The target was a BrnT family toxin from bacteria.

Target sequence: MKFEWDDLKARRNAAKHGVSFKIATYAFDDPHGIVIDDNEHSLYEIRQLLVADSIQGILTVSFTTRSQGQIIRIINARQATHNERRVYNENKGG

Starting nanobody, numbered sequentially along the chain: QVQLVESGGGLVQPGGSLRLSCVASGFTSDSFIMNWFRQAPGKEREFVAGVNSLIDRTYYADSVKGRFTVSRDDAKNTVYLQMNSLKPEDTGVYYCKRNPTDSYDPLWGQGTQVTVSS

A model of the two together, with the target as the first chain:
Amino acid sequence: MKFEWDDLKARRNAAKHGVSFKIATYAFDDPHGIVIDDNEHSLYEIRQLLVADSIQGILTVSFTTRSQGQIIRIINARQATHNERRVYNENKGG
Amino acid sequence: QVQLVESGGGLVQPGGSLRLSCVASGFTSDSFIMNWFRQAPGKEREFVAGVNSLIDRTYYADSVKGRFTVSRDDAKNTVYLQMNSLKPEDTGVYYCKRNPTDSYDPLWGQGTQVTVSS
Repeated sequence: MKFEWDDLKARRNAAKHGVSFKIATYAFDDPHGIVIDDNEHSLYEIRQLLVADSIQGILTVSFTTRSQGQIIRIINARQATHNERRVYNENKGG
Repeated sequence: QVQLVESGGGLVQPGGSLRLSCVASGFTSDSFIMNWFRQAPGKEREFVAGVNSLIDRTYYADSVKGRFTVSRDDAKNTVYLQMNSLKPEDTGVYYCKRNPTDSYDPLWGQGTQVTVSS
């Protein structure tokens, strides 16, 4: 599984949200993640949100896939909100 | 209505193999995370293996790595769990679970019994 991103956007995201895209890649190792379609932001590209645990806590990661899922393009990453964490924890617990 | 139905459980000797199926029906989206869990009598349900279909990634508990394999057939809306080199400690009811995609309600199948015994 390969990750890609725009380096300038990654720097802006780290400055704004305190989350590196490198750390965001750990979210994709979490089988308890929640994937939500983000159809409101694209006409030509399916964007999705992943709410999942990482080495720095539960993140919300905006991404798209390429090459039939072989490449994950990270678009944005931030700490999950209070409500997103609650829902994640409820789904993981059961 | 959406449903998950497991099948393929049974009685097998140690060292044997079984293939479980989880058939999804009523879904209109191909995007999912589907996990297998198991529960032995008197124990809590535990994660076994899973798949994220968006990124084509599989996950395994340490206790099953190298013995179990998750695969899928998207045309049949089916996720499989191939279980090789089965041990008595693999005995339990196996459930498939689909994580929510546009809601926060998980969906569980009814379970299929796997018994590994001489």

All structures and binding changes described here are computational predictions, not observations.

With Leu54Gln/Ile55His/Pro106Thr, the complex was predicted to form less readily, and the starting nanobody remained the working design. In CDR2, Leu54 had packed against target Val35, Gln48 and Phe63, and Ile55 against target Met1, Phe28 and Ile72. Pro106 in CDR3 had only grazed the target. The variant could not be placed reliably, perhaps because polar side chains suited these largely hydrophobic patches poorly.

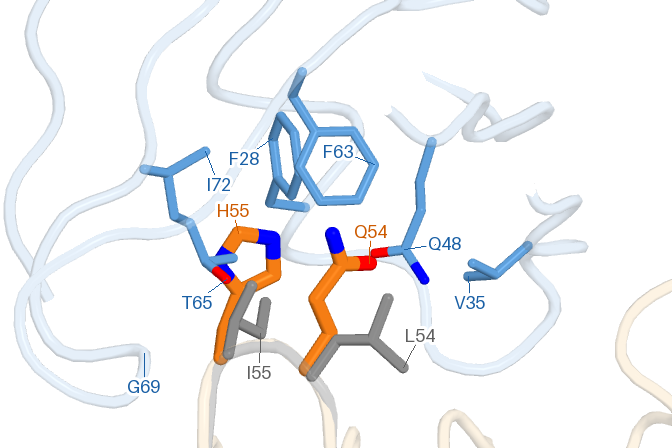
Leu54Gln and Ile55His overlaid on the earlier pose near target Phe28, Val35 and Phe63, with old side chains gray, new ones orange and target residues blue. Dashes in these pictures mark polar contacts in a single prediction; the discussion ignores those that don't recur across predictions.

The Ser29Leu/Ile33Leu/Asn99Ile variant was predicted to be a weaker binder and was dropped. In CDR1, Ser29 had made no lasting contact, while Ile33 rested on target Gly33. Asn99 in CDR3 had hydrogen-bonded to the backbone of target Pro31 and Gly33, which an isoleucine side chain cannot do. That loss may help explain why no dependable pose emerged.

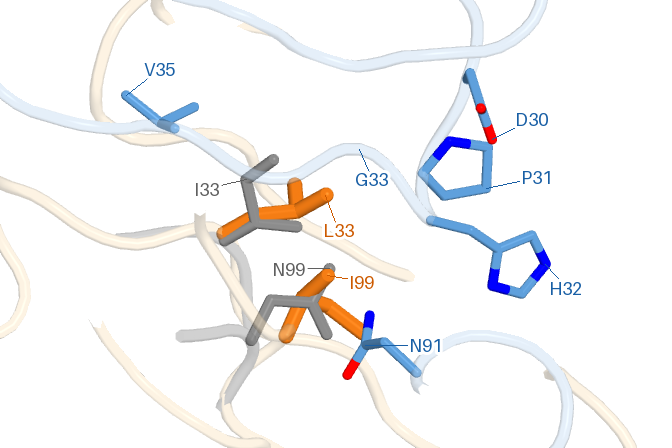
Asn99Ile and Ile33Leu overlaid on the earlier pose near target Pro31 and Gly33.

The modelled interface for Asp30Ser/Ile33Leu was worse than that of the working design, which was retained. Binder Asp30 had no stable contact to lose, so the altered branching at position 33, against target Gly33, was a plausible cause. The pose was uncertain, however, and neither mutation was tested alone.

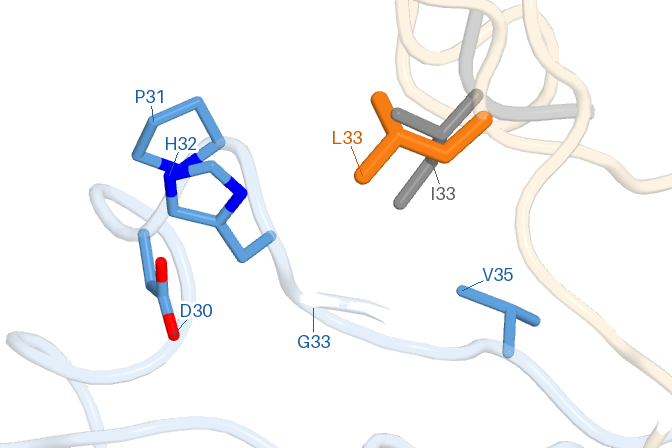
Ile33Leu near target Pro31, His32 and Gly33.

Tyr59Arg gave a complex expected to form less readily and was not kept. This CDR2 tyrosine had hydrogen-bonded to the backbone of target Phe28 and lain across target Asp29, Asp30 and Pro31. The variant had no reliable pose. In this background, arginine apparently could not replace the ring, despite the acidic residues nearby.

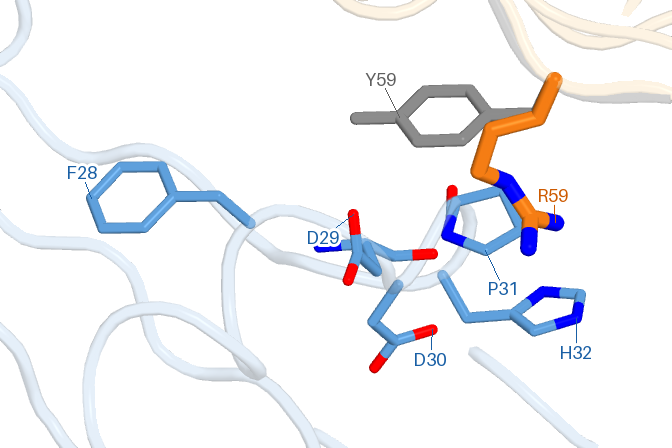
Tyr59Arg overlaid on the earlier pose near target Phe28, Asp29, Asp30 and Pro31.

Built from the same working design, Pro100Leu/Tyr104Arg was a weaker binder in the prediction and was set aside. In CDR3, Pro100 had packed against Asn91 in a target helix, while Tyr104 had no consistent partner. The variant's placement was too uncertain to show which mutation mattered.

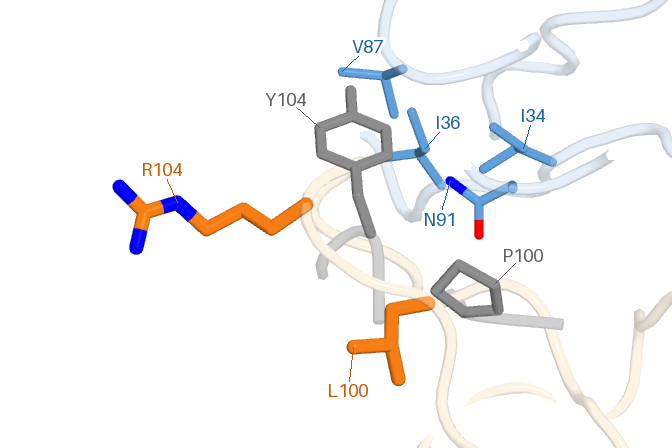
Pro100Leu and Tyr104Arg near target Ile34, Ile36 and Asn91.

For Leu54Val/Pro100Ser/Thr101Ile, the computed interface was worse, and the working design stood. Two packing residues were altered together, Leu54 against target Val35, Gln48 and Phe63, and Pro100 against target Asn91. Thr101 had merely brushed target Val35. Valine may have been too short at 54, but no trustworthy pose supported that inference.

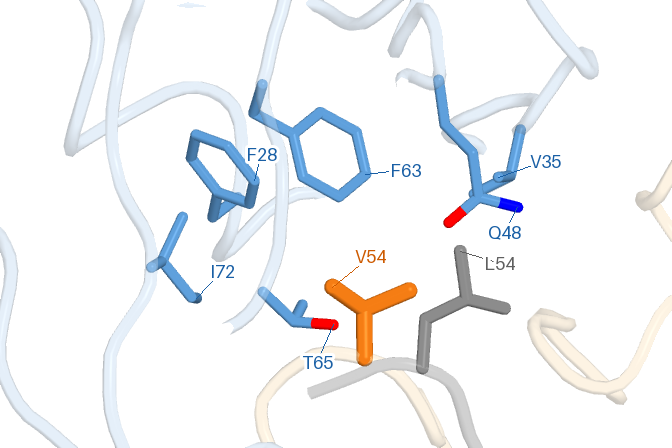
Leu54Val near target Val35, Gln48 and Phe63.

After Lys97Pro, the complex was predicted to form less readily, so the mutation was discarded. Lys97, at the base of CDR3, had hydrogen-bonded to the backbone of target Asn91. Proline cannot donate a hydrogen bond and also constrains the main chain. Either effect could explain the lack of a settled pose.

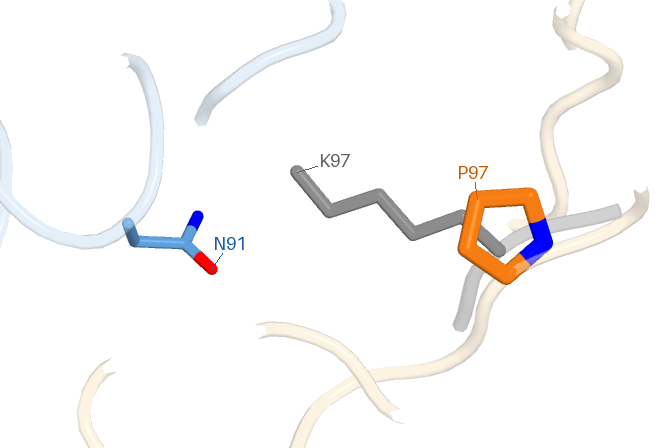
Lys97Pro overlaid on the earlier pose near target Asn91.

The Leu54Lys variant had weaker predicted binding than the working design and was dropped. It could not be positioned with confidence. Putting a charge where leucine had met target Val35 and Phe63 probably carried a cost for shedding water, with no acidic partner among leucine's former contacts to repay it.

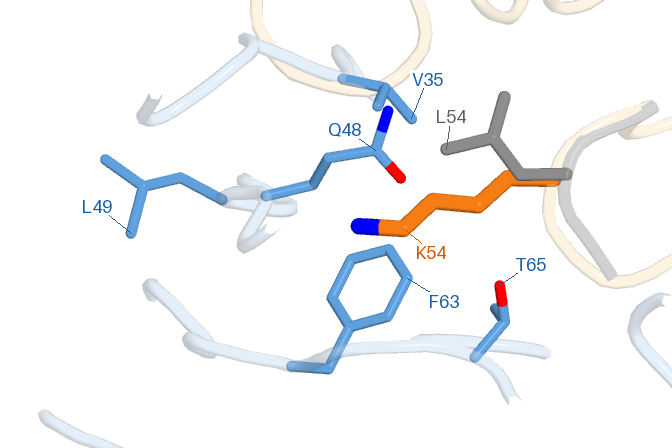
Leu54Lys overlaid on the earlier pose near target Val35, Gln48 and Phe63.

The modelled interface for Leu54Ile was better, and this variant became the working design. Isoleucine packed against the same target residues as leucine: Val35, Gln48 and Phe63. The contacts therefore did not explain the gain, although a differently branched side chain of equal size may have fitted these strands more closely.

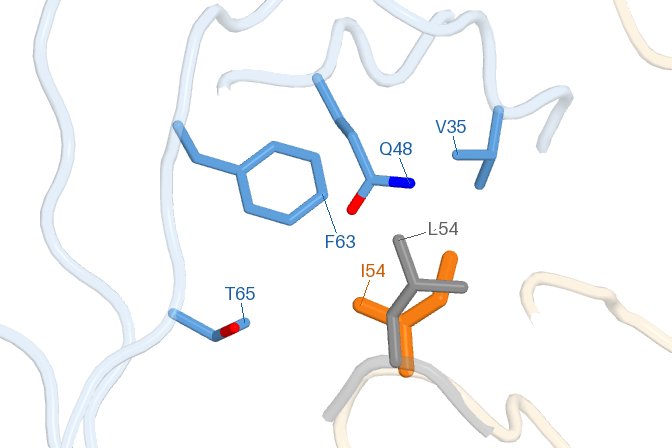
Leu54Ile near target Val35, Gln48 and Phe63.

With Pro100Trp/Asp102Ser, the complex was predicted to form more readily, and both mutations were carried forward. Pro100 had by now been packing against target Ile34 and Asn91. Tryptophan kept those contacts, reached target Ile36 and formed main-chain hydrogen bonds with target Val35 and Asp37. Asp102 had touched target Ile36 but sat close to the like-charged target Asp37, whereas serine only skimmed both. Added hydrophobic surface and reduced repulsion could each have helped.

The pose also shifted. Binder Ser29 and Ser31 gained hydrogen bonds to target Gln48, while binder Phe47, Ile54 and Ile55 lost contact with target Pro31, Val35 and Ile72, respectively.

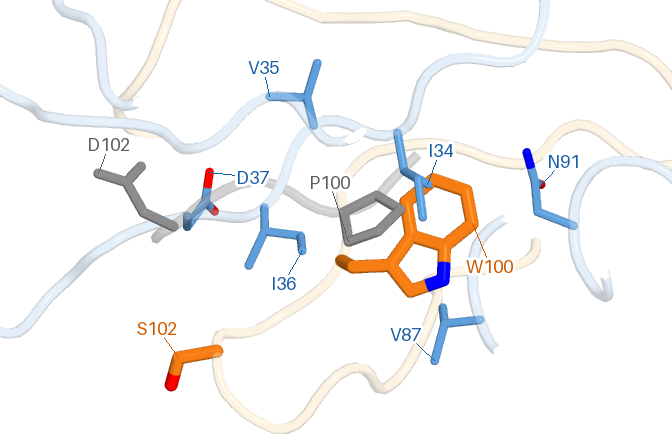
Pro100Trp and Asp102Ser near target Ile34, Ile36, Asp37 and Asn91, with the old binder overlaid on the new pose.

The Asp30Ser/Ile55Val/Pro106Ala variant was predicted to bind more weakly and was not kept. Ile55 had packed against target Phe28 and Asp29, but the shorter valine reached only Phe28. Binder Ser30 grazed target Thr65, and position 106 stayed out of contact. Binder Ser29 also lost its packing against target Gln48, and Asn99 its hydrogen bond to target Asp37, suggesting a wider loosening.

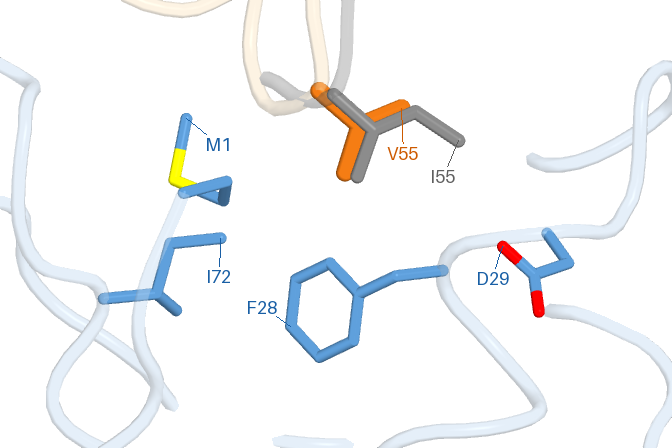
Ile55Val near target Phe28, Asp29 and Ile72.

For Ser29Thr/Ile55Val/Pro106Ala, the computed interface was far worse, leaving the working design unchanged. The mutations altered both Ser29, which had packed against and hydrogen-bonded to target Gln48, and Ile55, which had met target Phe28 and Asp29. Disturbing both sites may have contributed, but there was no credible pose to examine.

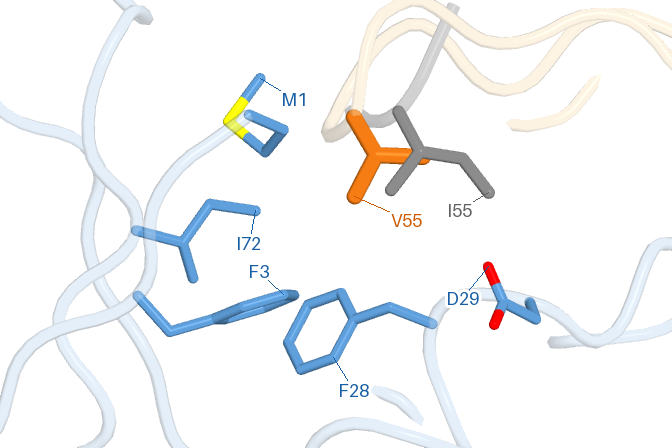
Ile55Val near target Met1, Phe28 and Asp29.

With Ile55Val alone, the complex was expected to form less readily, and the variant was set aside. Valine again kept target Phe28 and lost target Asp29. Binder Trp108 gained contact with target Gly94, but Ser29 no longer packed against target Gln48, and Asn99 and Trp100 lost hydrogen bonds to target Asp37. In this pose, removing one methyl group seemed enough to disturb distant contacts.

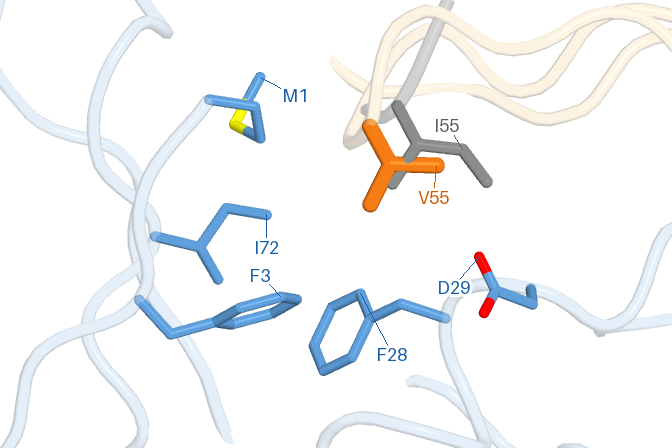
Ile55Val near target Phe3, Phe28 and Asp29.

The Ile55Val/Asp105Tyr/Pro106Ala variant was a far weaker binder in the prediction and was dropped. Val55 retained only target Phe28. Positions 105 and 106, previously without steady contacts, now brushed target Asn91, with Tyr105 also grazing target Arg86 and Glu90. Some packing appeared elsewhere, but binder Lys97 lost its hydrogen bond to target Asn91, and Ser29 and Asn99 lost packing against target Gln48 and Val35, respectively. Replacing the proline may have unsettled CDR3.

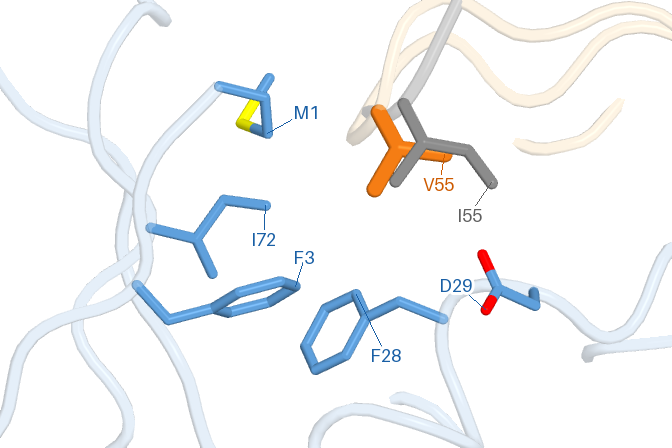
Ile55Val near target Phe3, Phe28 and Ile72.

The modelled interface for Ser29Thr/Ile55Val/Asp105Tyr was better, and this variant became the working design. Thr29 gave up serine's contacts with target Gln48, and Tyr105 found no steady partner. The pose shifted, however, and Val55 now packed against target Met1, Phe28 and Ile72. Binder Phe47 gained target Pro31 and His32, and Ile54 regained target Val35, while binder Ser31, Ile33 and Asn52 lost contacts. Each mutation had appeared in a poorer variant, so the benefit probably lay in the combination and its new pose.

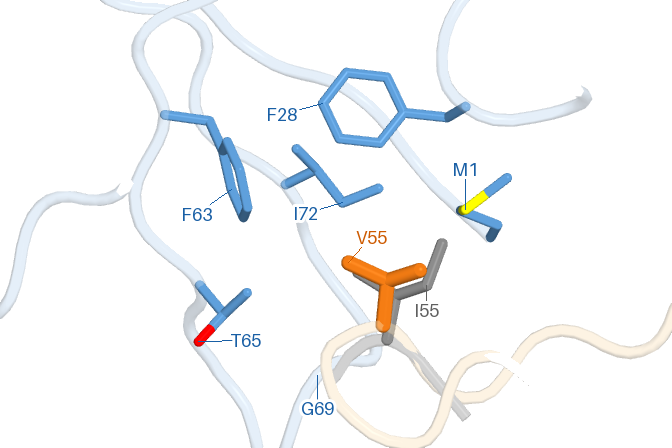
Ile55Val near target Met1, Phe28 and Ile72, with the old binder overlaid on the new pose.

With Arg57His/Tyr59Arg, the complex was predicted to form far more readily, and both mutations were carried forward. In CDR2, His57 kept arginine's packing against target Met1 but replaced its salt bridge to target Asp29 with a hydrogen bond. Arg59 took over that salt bridge, bonded to the backbone of target Asp29 instead of Phe28, and kept tyrosine's packing against target Asp29 and Pro31, though not Asp30. Binder Asn35 gained packing against target Pro31 and Ser103 a hydrogen bond to target Asp37, while Val55 lost target Met1.

Tyr59Arg alone had fared worse in the starting design. Removing Arg57 may have spared two neighboring positive charges from competing for one aspartate, although the intervening mutations could also have mattered.

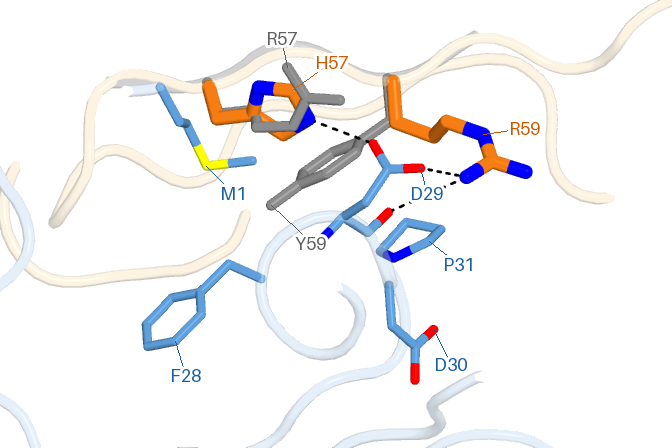
Arg57His and Tyr59Arg near target Met1, Asp29 and Pro31.

The Val55Ile/Trp100Pro variant was predicted to be a far weaker binder and was not kept. Isoleucine met target Phe28 and Ile72 just as valine had. Proline kept target Ile34 and Asn91 but lost tryptophan's packing against target Ile36 and Val87, along with a backbone hydrogen bond to Asn91. Binder Phe47 and Asn99 also lost packing against target His32 and Asn91, respectively. The contacts pointed to position 100, although it was not changed alone.

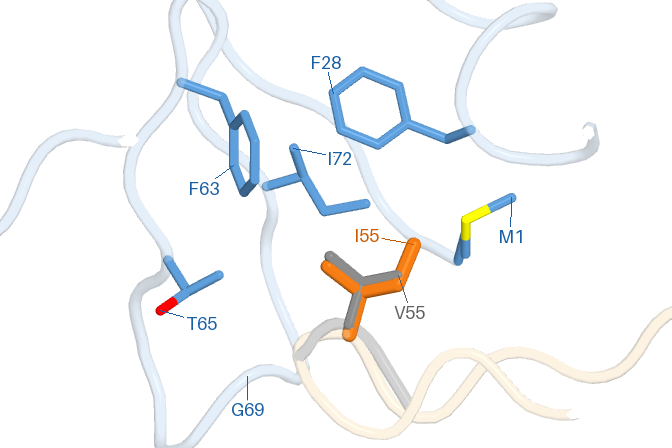
Val55Ile near target Met1, Phe28 and Ile72.

The best design overall carried Ser29Thr/Leu54Ile/Ile55Val/Arg57His/Tyr59Arg/Pro100Trp/Asp102Ser/Asp105Tyr. It was predicted to bind far better than the starting nanobody, with a confidently modelled interface.

Final sequence: QVQLVESGGGLVQPGGSLRLSCVASGFTTDSFIMNWFRQAPGKEREFVAGVNSIVDHTRYADSVKGRFTVSRDDAKNTVYLQMNSLKPEDTGVYYCKRNWTSSYYPLWGQGTQVTVSS

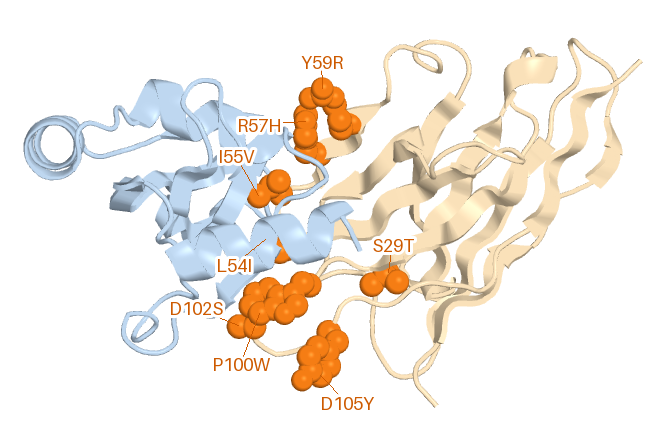
The whole final complex, with the target pale blue, the binder pale orange and side chains that differ from the start shown as orange spheres.

For this target, the predictions favored branched hydrophobic side chains in CDR2: isoleucine at binder position 54 against target Val35 and Phe63, and valine or isoleucine at 55, depending on the pose, against target Phe28 and Ile72. At target Asp29, they favored Arg59 paired with the hydrogen-bonding His57. In CDR3, they favored a large aromatic at 100, covering target Ile34, Ile36, Val87 and Asn91, together with small, uncharged polar residues at 102 and 103 beside target Asp37.

The best design also retained binder Asn35, Lys97 and Asn99 for hydrogen bonds to the target backbone, Ile33 against target Gly33, and the framework aromatics Phe37, Phe47 and Trp108 for packing against target Pro31, His32 and Gly94. The predictions argued against lysine at 54, proline at 97 and arginines at both 57 and 59. On evidence from combined mutations only, they also disfavored polar residues at 54 and 55, leucine at 33, an acid at 102, and replacing Pro106.